The surface this nanobody covered was a set of helices and their adjoining loops, with greasy side chains lying among charged and polar ones. It belonged to an integration host factor-like helix-two turn-helix domain-containing protein from Collinsella.

Target sequence: MSLPFASSTDASTSHTRGAPEMIPNRTTDQRRKSLDKAATVRKERAIIRKDLKIGLMTFEQMLKLADAGCQAAASMRVKQAIGSMPGYGFAKTQQLMRDLHIADGKRVKGLGVRQRAALLEVFGC

Starting nanobody: EVQLVESGGGLVQAGESLRLSCAASGSESIGVRYGWYRQPPGKQREGVAAINYDGSTNYAESVKGRFAISKANAKNTVYLQMNSLRPEDTAVYYCKVDPSLASYWGQGTQVTVSS

Every structure and binding outcome here was computed, not measured. Numbering runs sequentially along each chain, without an antibody scheme. Substitutions were always in the nanobody, and each candidate was built on the best design so far, the baseline.

Here's what leucine in place of both Arg33 (CDR1) and Asp98 (CDR3) did to this binder: it sharply lowered predicted affinity. Arg33 had hydrogen-bonded to the target's Gln61 and Leu56 backbone, which a leucine side chain cannot do. Asp98 had sat near the like-charged target Glu44. No reliable complex emerged to show the new contacts.

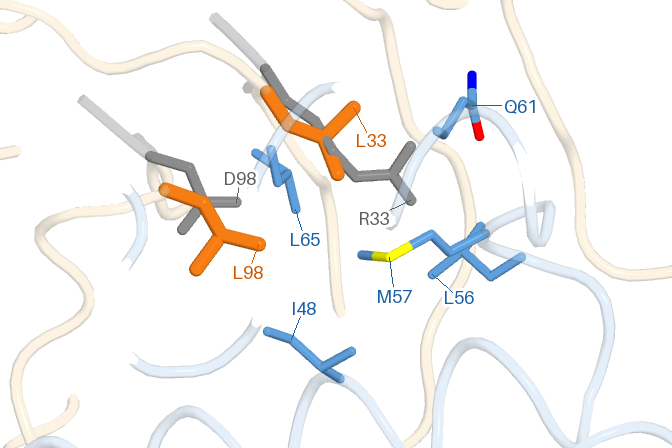
Leucines at 33 and 98 near target Ile48, Leu56 and Gln61, with old side chains gray, new ones orange and target residues blue. Dashes in these pictures mark polar contacts in a single prediction; a bond that most other predictions lack is treated as absent in the text.

Introducing histidine in place of both Ser56 (CDR2) and Ser100 (CDR3) gave a steep decline in predicted binding. Position 56 still only grazed the target's Gln61. His100 kept a backbone hydrogen bond with target Cys70 and added a bond to the Ala68 backbone, so the contacts did not explain the drop.

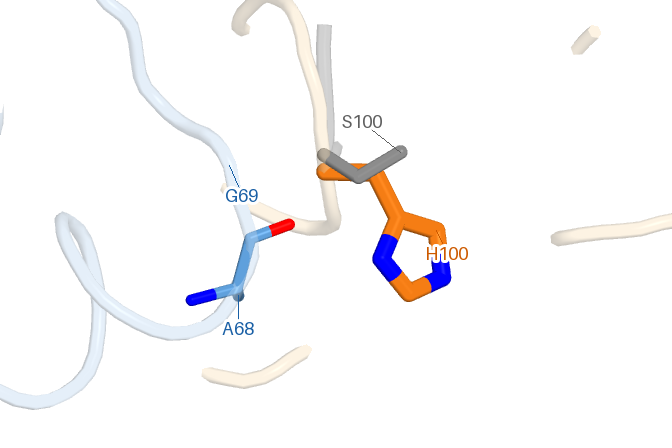
Histidine in place of Ser100, with target Ala68 and Gly69.

When it came to leucine in place of Val32 and Arg33, with valine in place of Leu101, modelled binding got much worse. Val32 had rested against the target's Leu65 and Ala68, while Leu101 had hardly made contact. The new arrangement was uncertain, but losing the arginine was again a suspect.

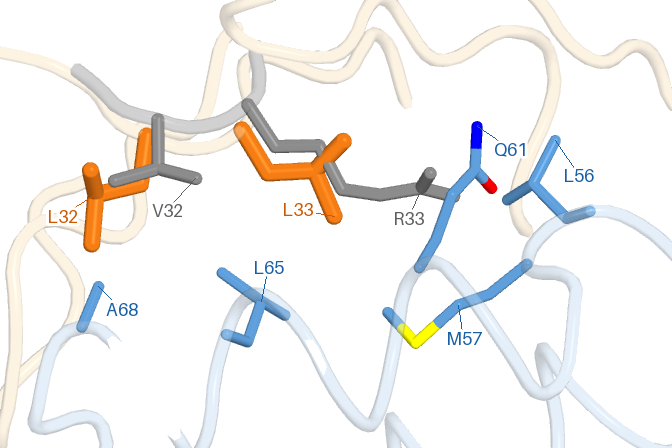
Leucines at 32 and 33, with target Leu56, Met57, Leu65 and Ala68.

Proline in place of Val32 and glutamate in place of Lys96 lowered predicted affinity greatly, leaving no trustworthy structure. Lys96 had formed a salt bridge with the target's Glu44, so reversing its charge plausibly brought repulsion. Proline may also have distorted CDR1.

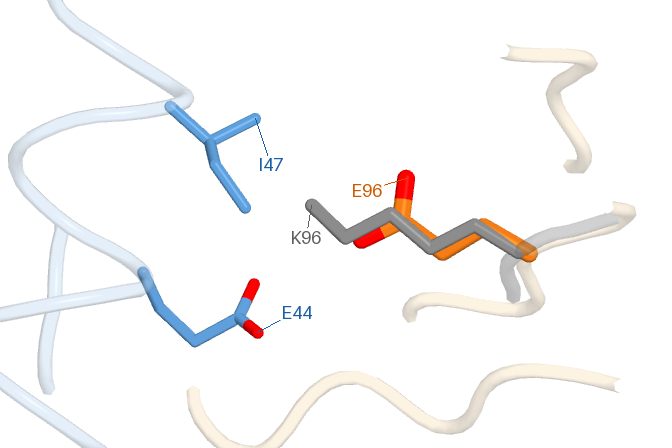
Glutamate in place of Lys96, overlaid on the baseline pose by target Glu44 and Ile47.

Introducing tyrosine in place of both Ala50 and Asn58, plus asparagine in place of Lys96, brought a large computed decline. Both CDR2 residues had faced the target's Leu56, and Asn58 had hydrogen-bonded to its Gln61. The rings may have crowded that spot while the lysine's charge disappeared, though no dependable model showed it.

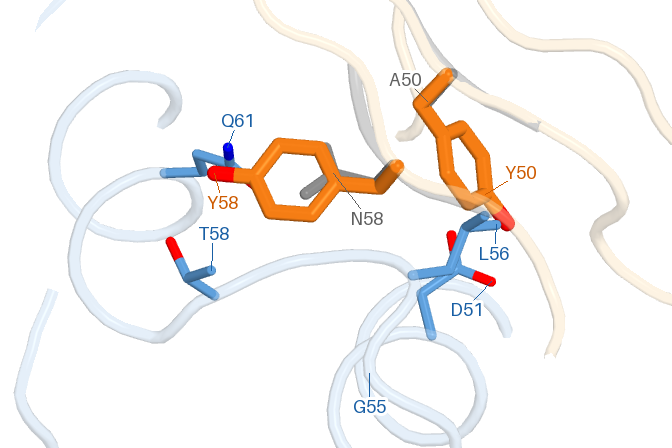
Tyrosines at 50 and 58, overlaid on the baseline pose by target Leu56 and Gln61.

With methionine in place of Ala50, serine in place of Asn52 and glycine in place of Asn58, predicted binding stayed about where it was. Met50 reached the target's Leu56 and Met57, while the smaller residues gave up close contact with its Gln61. The nanobody shifted, trading Arg33's hydrogen bonds for salt bridges to target Asp51 and Lys64. Gains and losses apparently balanced, and the baseline stood.

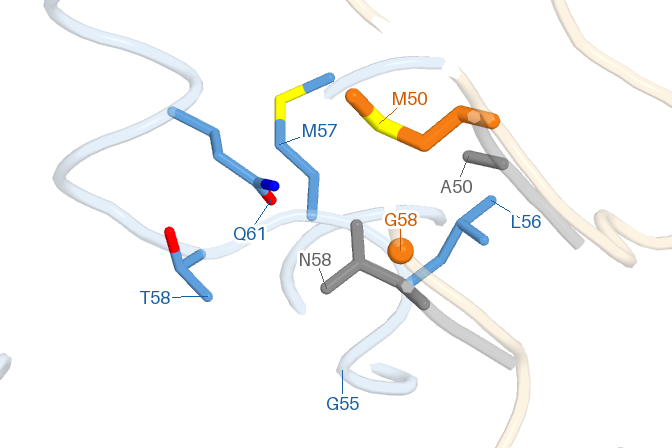
Methionine at 50 and glycine at 58, with target Leu56, Met57 and Gln61.

Here's what leucine in place of Val32, serine in place of Arg33 and lysine in place of Asn52 did: they cut predicted affinity severely. Serine was probably too short to cover the target's Met57 and Leu65 as arginine had, but the complex was too uncertain to say.

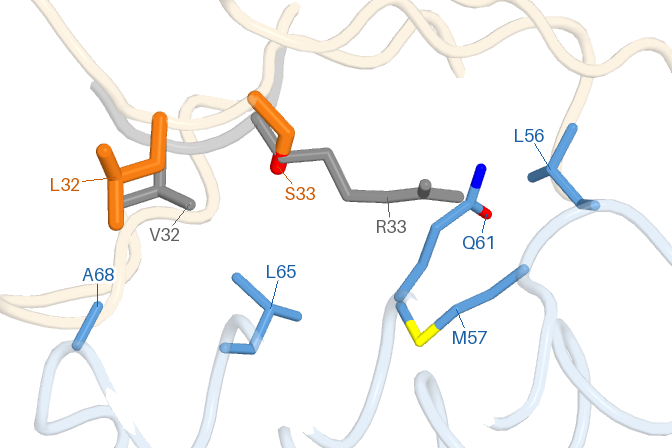
Leucine at 32 and serine at 33, overlaid on the baseline pose by target Met57, Leu65 and Ala68.

Introducing leucine in place of Arg33 and isoleucine in place of Asn52 produced a heavy decline in modelled binding. Both original residues had met the target's Gln61, and neither replacement offered it a polar group. Again, no convincing arrangement emerged.

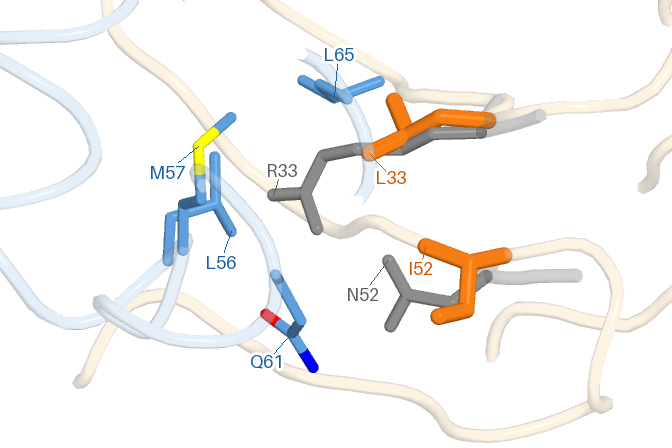
Leucine at 33 and isoleucine at 52, overlaid on the baseline pose by target Leu56 and Gln61.

When it came to isoleucine in place of Asn52, valine in place of Leu101 and glycine in place of Ser103, predicted binding got better. Ile52 still leaned on the target's Gln61, Val101 only brushed its Lys37, and Gly103 gave up a hydrogen bond to its Glu44.

The gain may have arisen elsewhere. The nanobody's Arg33 let go of Gln61 and formed a salt bridge with target Asp51, its Asp54 paired with target Lys64, and its Lys96 settled against target Ile47. No single substitution could be credited, and all three entered the baseline.

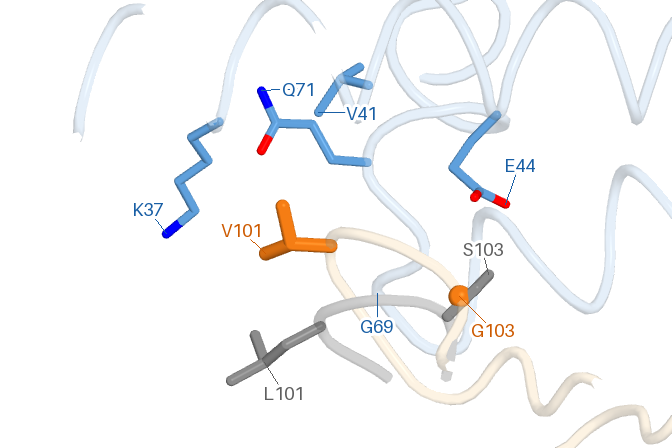
Valine at 101 and glycine at 103, with target Lys37, Glu44 and Gln71.

Tyrosine in place of both Arg33 and Gly103 lowered predicted affinity sharply. Tyr33 still covered the target's Met57 and Leu65, but offered Asp51 only a neutral hydrogen bond and lost the bond to the Leu56 backbone. Tyr103 gained contact with target Thr40 and Glu44. Extra contact seemed a poor substitute for arginine's charge.

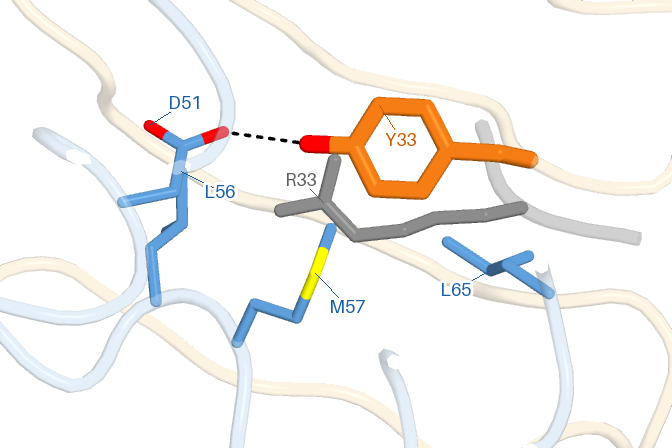
Tyrosine in place of Arg33, with target Asp51, Leu56, Met57 and Leu65.

Introducing asparagine in place of Ala50, tyrosine in place of Ser56 and tryptophan in place of Tyr59 gave a large predicted decline. Asn50 bonded to the target's Leu56 backbone while Arg33 lost that bond, suggesting competition, and framework Tyr37 lost contact with the same leucine. Tyr56 lay against target Gln61 without serine's hydrogen bond, and position 59 stayed peripheral.

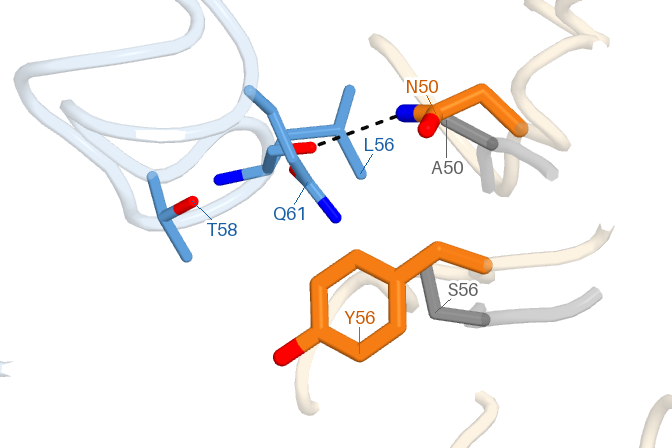
Asparagine at 50 and tyrosine at 56, with target Leu56, Thr58 and Gln61.

With leucine in place of both Gly31 and Arg33, computed binding got far worse. Position 31 made no lasting contact before or after. Leu33 kept only the target's Leu65, losing Asp51, Leu56 and Met57. That pointed strongly to the arginine, although replacing glycine could also have strained the loop.

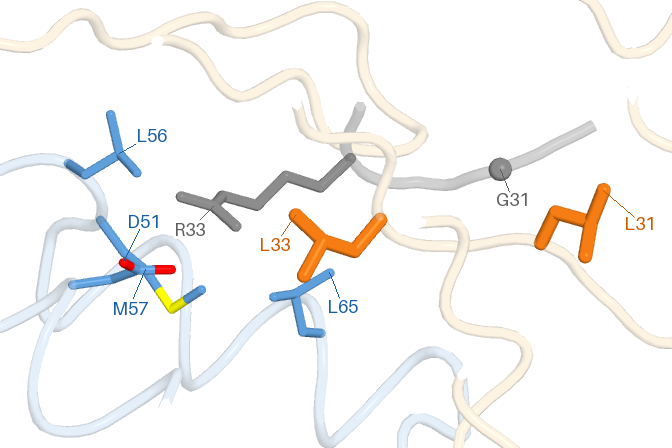
Leucines at 31 and 33, with target Asp51, Leu56, Met57 and Leu65.

Here's what tyrosine in place of both Ala50 and Ser56, with glycine in place of Ser100, did: it greatly lowered predicted affinity. Ser100 had no stable partner in this baseline, so suspicion fell on the rings, which replaced small residues touching the target's Leu56 and Gln61. No credible complex emerged to confirm crowding.

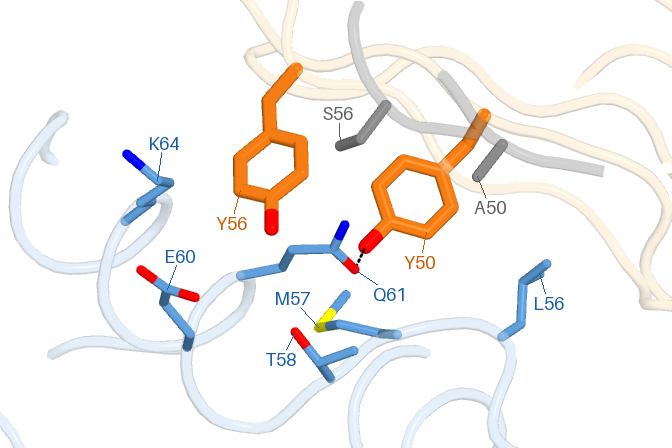
Tyrosines at 50 and 56, with target Leu56, Met57 and Gln61.

Introducing phenylalanine in place of Ala50 and histidine in place of Asn58 led to a steep modelled decline. Phe50 reached beyond the target's Leu56 to Met57 and Gln61, and His58 preserved the hydrogen bond to Gln61. But the nanobody's Arg33 lost its bond to the Leu56 backbone, and its Tyr37 no longer nestled against Leu56 and Asp51. The larger residues seemed to gain at their neighbours' expense.

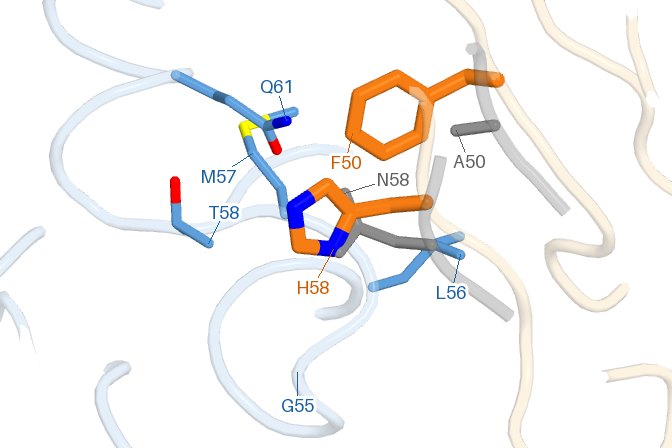
Phenylalanine at 50 and histidine at 58, with target Leu56, Met57, Thr58 and Gln61.

When it came to leucine in place of both Val32 and Asp98, predicted binding improved. Leu32 touched the target's Ala68 and Cys70, where valine had touched Leu65 and Ala68. Leu98 lay against target Glu44 and Ile48, plausibly relieving charge repulsion while covering a greasy side chain. The nanobody's Ile52 picked up target Leu65, and its Tyr53 met Ala68 and bonded to the Lys64 backbone, although Lys96 lost its salt bridge.

Both leucines joined the baseline. Each had appeared earlier only alongside a replaced Arg33, which may have masked any benefit.

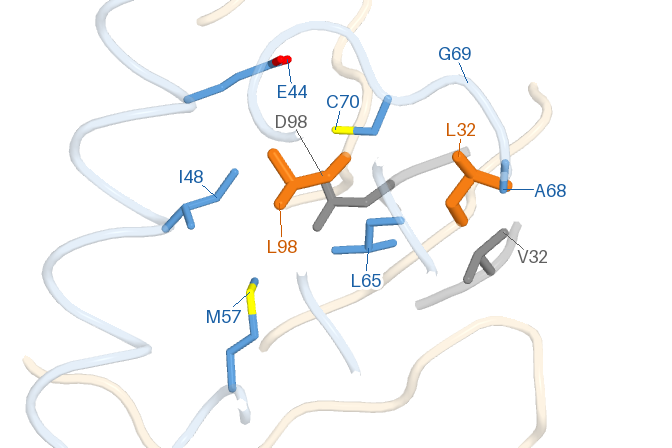
Leucines at 32 and 98, with target Glu44, Ile48, Ala68 and Cys70.

Tyrosine in place of Ala50 and lysine in place of Ser100 lowered predicted affinity. Tyr50 still touched the target's Leu56, but position 100 left Glu44 for Gly69 and the Gln71 backbone. The nanobody shifted, and although its Lys96 regained the salt bridge, Lys96 lost target Ile47 and Tyr37 lost target Asp51. Those losses probably outweighed the gains.

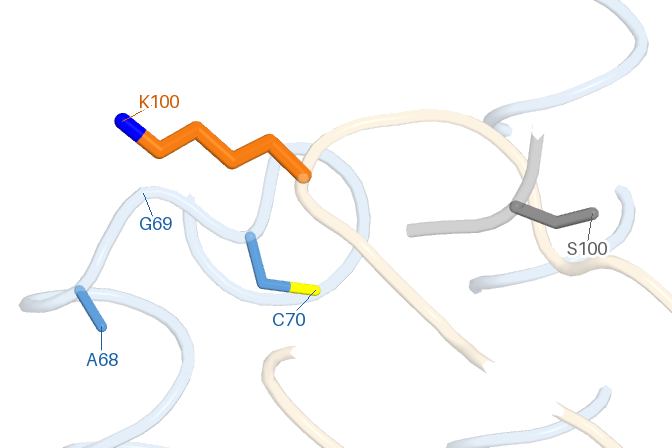
Lysine in place of Ser100 by target Ala68, Gly69 and Cys70, with the old binder overlaid on the new pose.

Introducing glutamine in place of Leu32, aspartate in place of Ala50 and threonine in place of Ala102 caused a large predicted decline, with no reliable structure. Ala102 had scarcely reached the target. The other two substitutions put polar groups where nonpolar residues had met target Ala68, Cys70 and Leu56, a likely mismatch.

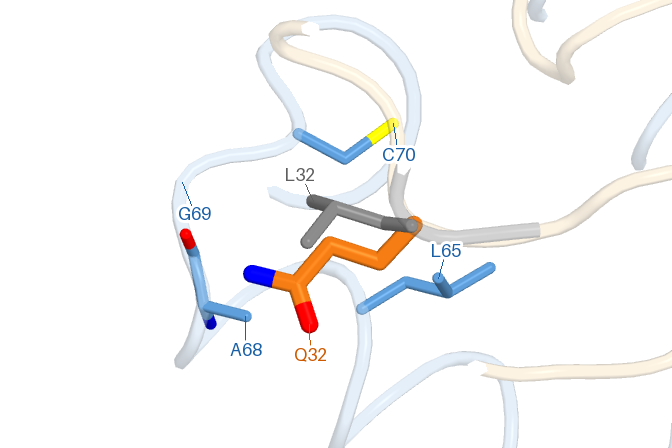
Glutamine in place of Leu32, overlaid on the baseline pose by target Ala68 and Cys70.

The best design therefore carried Leu32, Ile52, Leu98, Val101 and Gly103. It was predicted to bind far better than the starting nanobody, through a confidently modelled interface.

Final nanobody: EVQLVESGGGLVQAGESLRLSCAASGSESIGLRYGWYRQPPGKQREGVAAIIYDGSTNYAESVKGRFAISKANAKNTVYLQMNSLRPEDTAVYYCKVLPSVAGYWGQGTQVTVSS

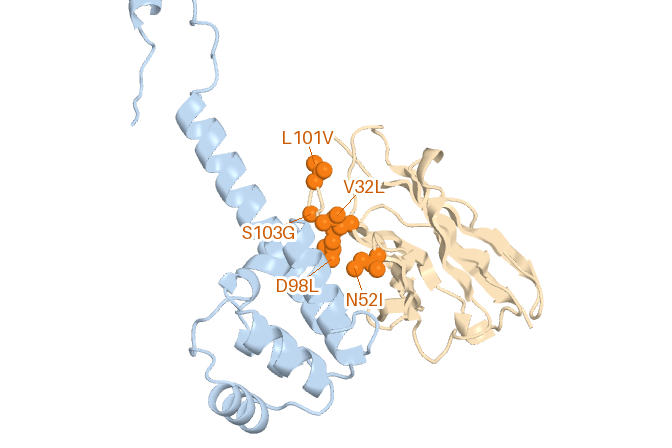
The final complex, with the target pale blue, the nanobody pale orange and the changed side chains as orange spheres.

For this target, the predictions favored arginine at binder position 33, pairing with target Asp51, bonding to the Leu56 backbone and covering Met57 and Leu65. Every candidate without it fared far worse, though none changed it alone. They favored aliphatic residues at 32, 52 and 98, facing the target's Ala68 and Cys70, Gln61 and Leu65, and Glu44 and Ile48, respectively.

Around target Leu56 and Gln61, the predictions favored keeping the binder's Ala50 small and Ser56 and Asn58 compact and polar. Methionine at 50 was tolerated alongside smaller neighbours, but every candidate with an aromatic or polar residue there declined. The binder's Tyr37, Lys96 and Trp105 covered target Ile47, with Tyr37 also bonding to Asp51, while its Tyr53 and Asp54 held target Lys64 and its Ser100 met Glu44. The predictions argued against acids near Glu44, and against added bulk that pulled Arg33 or Tyr37 off their partners.